The target is an enamine/imine deaminase. Its binding site combines a helical face, rich in charged residues, with neighbouring strands and loops.

Target sequence: MSSELKKLGGSKRFSAIAIHNDVVHLAGQVSQLVEGDITEQSKDVFAKVDSLLAEAGTTRENVFSVQIWLADMREYDEMNKVWDAWVADLNAAPTRVCVEARMAKPHYKIEVLVLAAL

The binder is a nanobody, numbered sequentially along its chain.

Starting sequence: EVQLVESGGGLVQPGGSLRLSCAASGRGLSNYIIAWFRQAPGQEREFVAGINLGDGSTLYADSVRGRFTNSRDNSKNTLYLQMNSLRAEDTAVYYCAATVPYGDPDSPPYYEYFYWGQGTLVTVSS

Initially, the binder's CDR1 loop meets target A47, S51 and E55, while CDR3 reaches from that helix to the target's L8–F14 stretch. All structures and binding changes here come from computational prediction, not measurement. Each round mutates the baseline, the best design so far.

## Round 1

With Y111W+Y115R, would the binder hold the target more firmly?

No, far less firmly, by prediction. Binder Y111 only grazes target G10 and Q32, while Y115 packs against and hydrogen-bonds to target E55. Arginine might seem a natural partner for glutamate, but the variant has no reliable pose to show what goes wrong. The starting design stays.

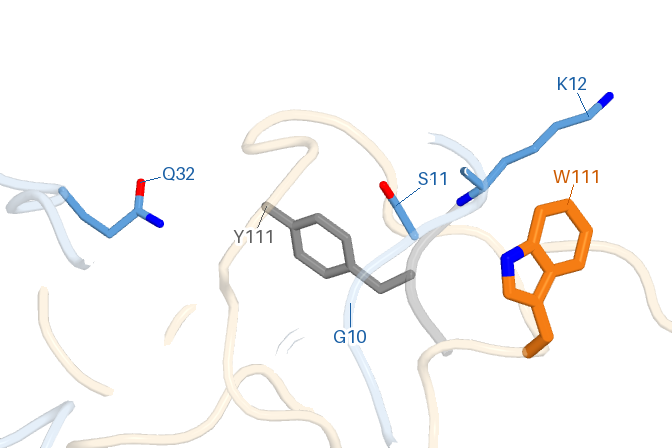
Y111W laid onto the baseline pose near target G10, S11 and Q32, with the old side chain gray, the new orange and target residues blue. These views use one predicted model apiece and draw its polar contacts as dashes; the text counts only contacts that most of the models share.

## Round 2

Is E112N+Y115L likely to make the binder stickier?

Yes, it is predicted to be stickier. Binder N112 keeps the backbone hydrogen bond to target G10 and adds a bond to the G9 backbone, plausibly because its amide can donate where glutamate cannot. L115 still packs on target E55, without tyrosine's hydrogen bond. Elsewhere, binder N52 gains a hydrogen bond to target Q32, and D104 loses its salt bridge to target R13. The pair becomes the baseline.

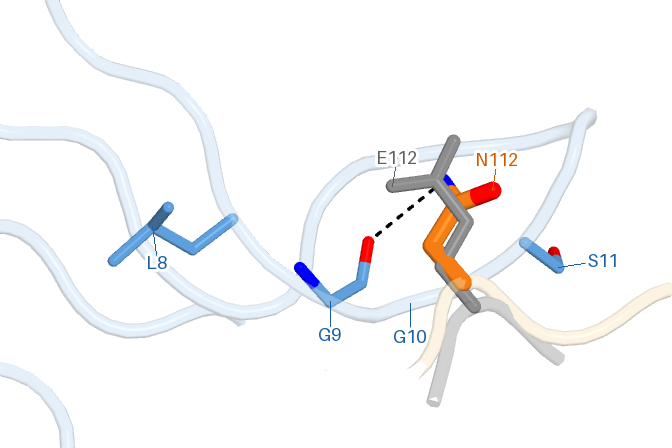
E112N beside target G9, G10 and S11.

## Round 3

What does R27K+G103W do to binding?

Decline, and the predicted drop is large. Binder R27 barely reaches target S51, and G103 lies loosely against target V30, Q32 and Y108. Tryptophan may crowd that spot or restrict CDR3, but no dependable pose emerges to test this.

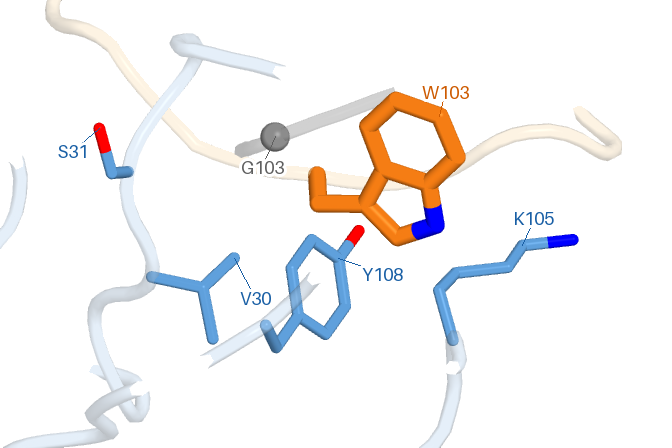
G103W near target V30, S31 and Y108.

## Round 4

Can Y32N+N112T out-bind the baseline?

No, it is predicted to fall far short, with no credible pose. Binder Y32 hydrogen-bonds to target E55, and N112 to the target's G9 backbone. Both replacements are polar but shorter, so they may fail to reach those partners.

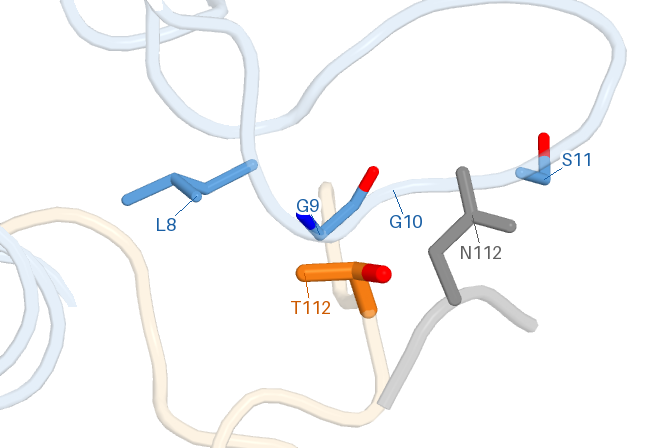
N112T laid onto the baseline pose beside target G9 and G10.

## Round 5

Is V100F+Y102I+G103R neutral for binding?

No, it is modelled as severely detrimental. In the baseline, binder V100 packs on target L52, and Y102 on target F14 and V30. Enlarging 100 and 103 while removing the ring between them may disrupt the loop's fit, though the variant's placement is too uncertain to tell.

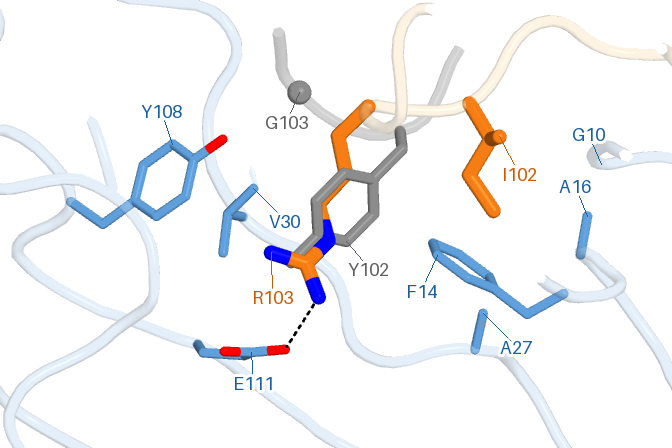
Y102I+G103R near target F14, V30 and Y108.

## Round 6

What would you expect G28D+N31V to do to binding strength?

Strengthen it, according to the prediction. Binder V31 gives up asparagine's hydrogen bonds to target A47 and S51 but keeps packing on A47 and K48, whose methyl group and hydrocarbon stem suit valine. D28, like the glycine, hardly contacts target S51. Binder R27 also gains packing on target A54 and a salt bridge to E55. Neither mutation can be credited alone, and both enter the baseline.

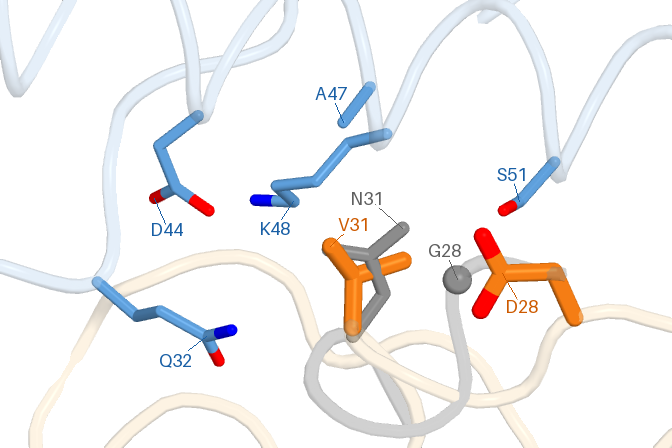
G28D+N31V near target A47, K48 and S51.

## Round 7

Would D55T+Y111L give a firmer grip?

No, the computed grip is much weaker, and no trustworthy pose appears. Binder D55, in CDR2, only brushes target Q32, as Y111 does target G10 and S11. Such slight contacts do not explain the loss.

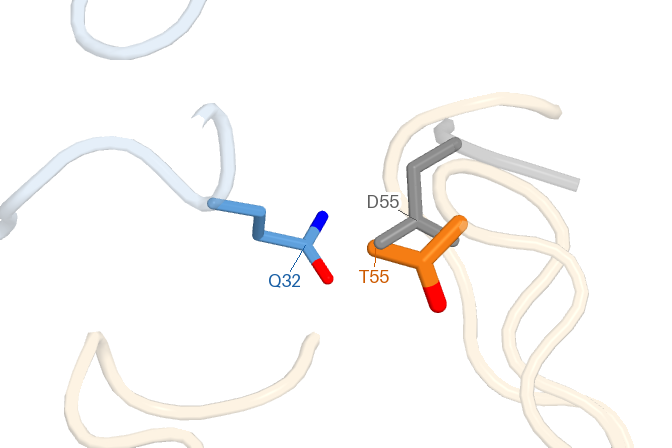
D55T beside target Q32.

## Round 8

Does D55T+P105D+Y111L look likely to make the binder stickier?

Yes, likely stickier in the model. Binder P105 has no steady contact, whereas D105 forms a salt bridge with target K105. T55 now packs on target Q32, L111 remains peripheral, and binder D104 gains packing on target Q32 and V34.

Only P105D separates this variant from round 7, so it accounts for the recovery in this background, perhaps through charge pairing or by freeing the backbone from proline's ring. All three mutations join the baseline.

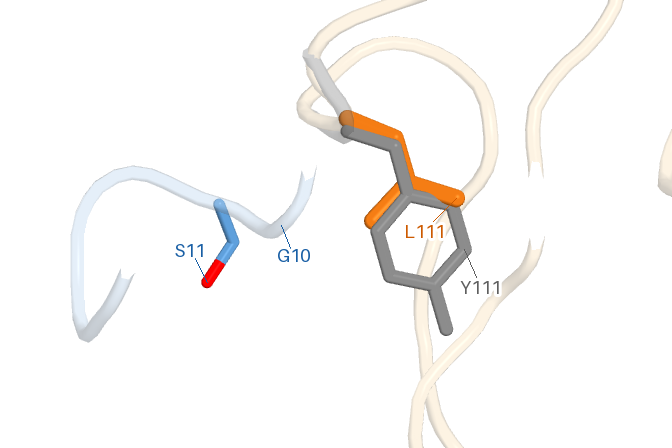
Y111L beside target G10 and S11.

## Round 9

What verdict describes the effect of D104F+F114Y on binding?

Decline, a steep one by prediction. Binder F104 packs on target Q32, V34 and H107 but loses aspartate's hydrogen bond to H107. Y114 keeps target L8, G9 and E55 but loses I17 and L52, suggesting that its hydroxyl suits this hydrophobic patch poorly. Either change could be responsible.

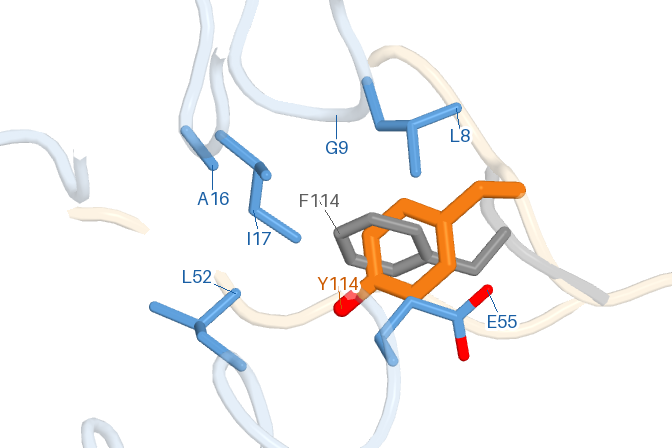
F114Y near target L8, I17, L52 and E55.

## Round 10

Can Y102T+G103L bind better than the baseline?

No, the prediction is roughly a tie. Binder T102 keeps packing on target F14 and the backbone bond to K48, but loses G28, V30 and the hydrogen bond to target E111. L103 adds packing on F14 and a backbone bond to target Q32, while binder D104 gains a salt bridge to target K105. These gains may offset the missing ring. The baseline stands.

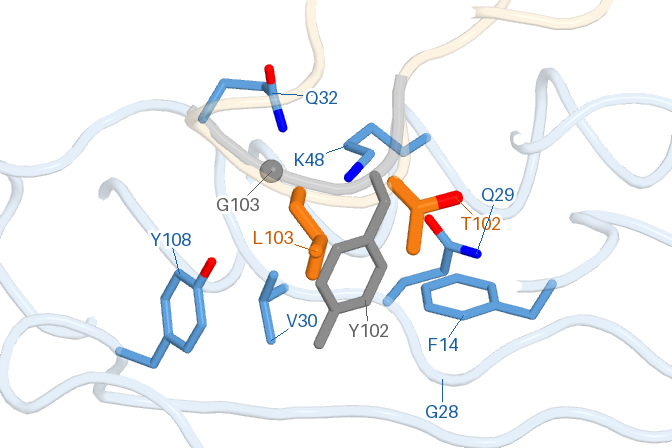
Y102T+G103L near target F14, V30, Q32 and K48.

## Round 11

Is N52T+Y102F+F114H a neutral change?

No, it is predicted to be strongly detrimental, leaving no reliable pose. The mutations threaten binder N52's hydrogen bond to target Q32, remove the Y102 hydroxyl that can bond to target E111, and make binder 114 more polar. Their separate costs are unknown.

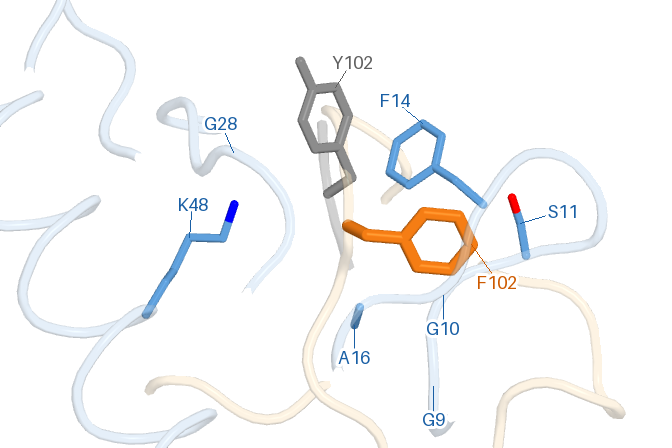
Y102F laid onto the baseline pose near target F14, G28 and K48.

## Round 12

How would you expect R27N+V100Y to affect binding?

Probably weaken it greatly, the model suggests. Binder R27 packs on target A54, and V100 against target K48 and L52. As in round 5, a ring at 100 accompanies an uncertain pose, hinting at limited room beside the helix, though R27N may also contribute.

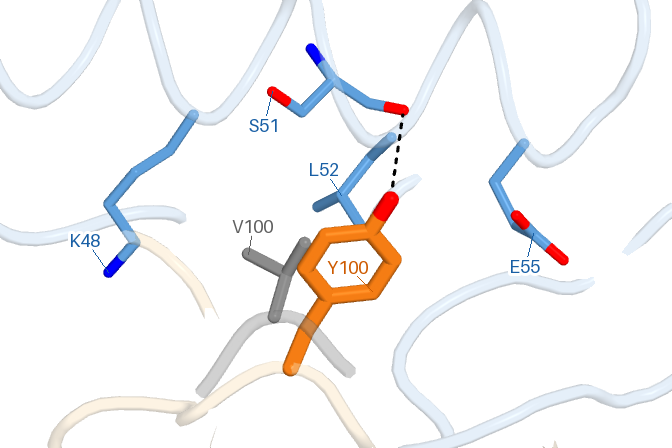
V100Y near target K48, S51 and L52.

## Round 13

Would the binder hold on more tightly with D104L+L111N?

No, far less tightly in the prediction. Binder L104 keeps packing on target Q32 and V34 but cannot form the hydrogen bond to H107. N111 makes no steady contact, and binder R27, Y32 and P101 each lose packing. Together with round 9, this suggests that 104 needs more than hydrophobic contact.

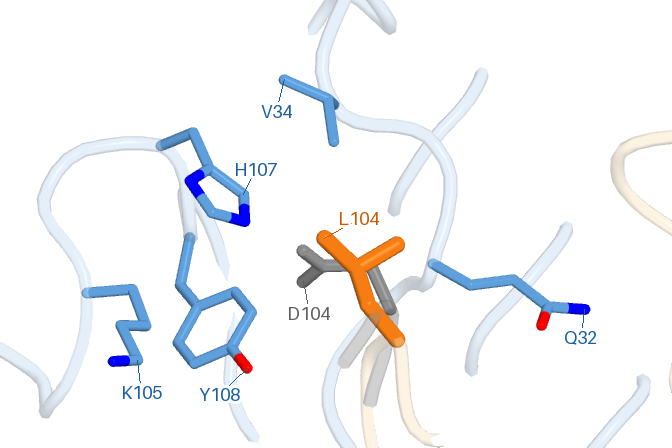
D104L near target Q32, V34 and H107.

## Round 14

Is G103I+F114H likely to increase stickiness?

No, the binder is predicted to be much less sticky, with no dependable pose. Histidine may be too polar to replace binder F114 against target L8, I17 and L52. Isoleucine's branching could also strain CDR3 at 103.

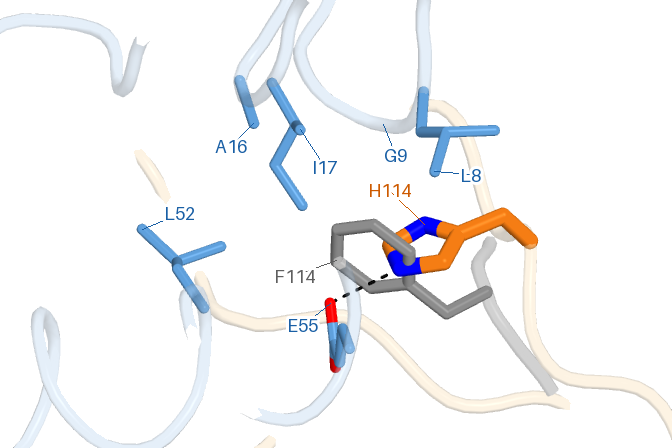
F114H near target L8, I17 and L52.

## Round 15

How does Y102H+G103W+F114D change binding?

Decline, predicted to be large. The binder gets a smaller ring by target F14, added bulk near target V30, and a negative charge facing the target's hydrophobic patch and E55. Burying that charge is a plausible cost, but no convincing pose confirms it.

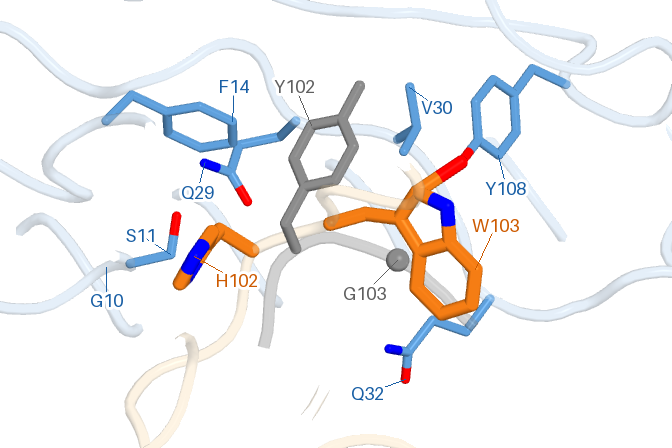
Y102H+G103W near target F14, V30 and Y108.

## What the target wants

The best design comes from round 8. It carries G28D+N31V+D55T+P105D+Y111L+E112N+Y115L and is predicted to bind far better than the start, with a confidently modelled interface.

Final sequence: EVQLVESGGGLVQPGGSLRLSCAASGRDLSVYIIAWFRQAPGQEREFVAGINLGTGSTLYADSVRGRFTNSRDNSKNTLYLQMNSLRAEDTAVYYCAATVPYGDDDSPPYLNYFLWGQGTLVTVSS

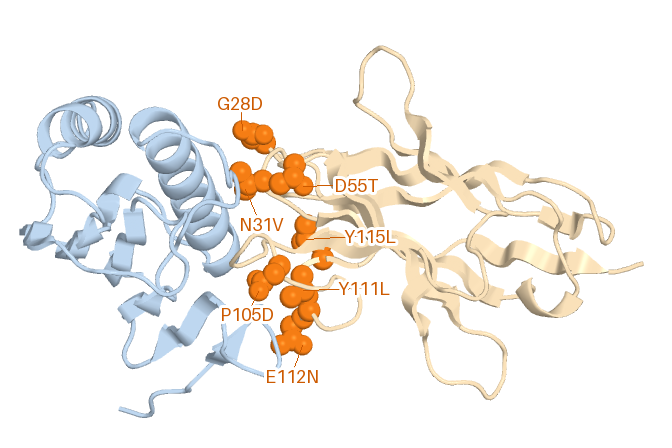
The final complex, with the target pale blue, the binder pale orange and mutated side chains as orange spheres.

The predictions favor compact hydrophobic side chains at binder 31 and 100 against the target's helix, and phenylalanine at 114 against target L8, I17 and L52. Around these they favor matched polar partners: binder Y32 for target E55, N52 for Q32, D104 for H107, D105 for K105, and N112 for the G9 backbone. Binder Y102 supplies both packing and a hydrogen bond, although threonine there with leucine at 103 does about as well.

They disfavor rings at binder 100, tryptophan at 103, hydrophobic replacements at 104 and greater polarity at 114. Each appears only alongside other mutations, so these cautions remain inferences.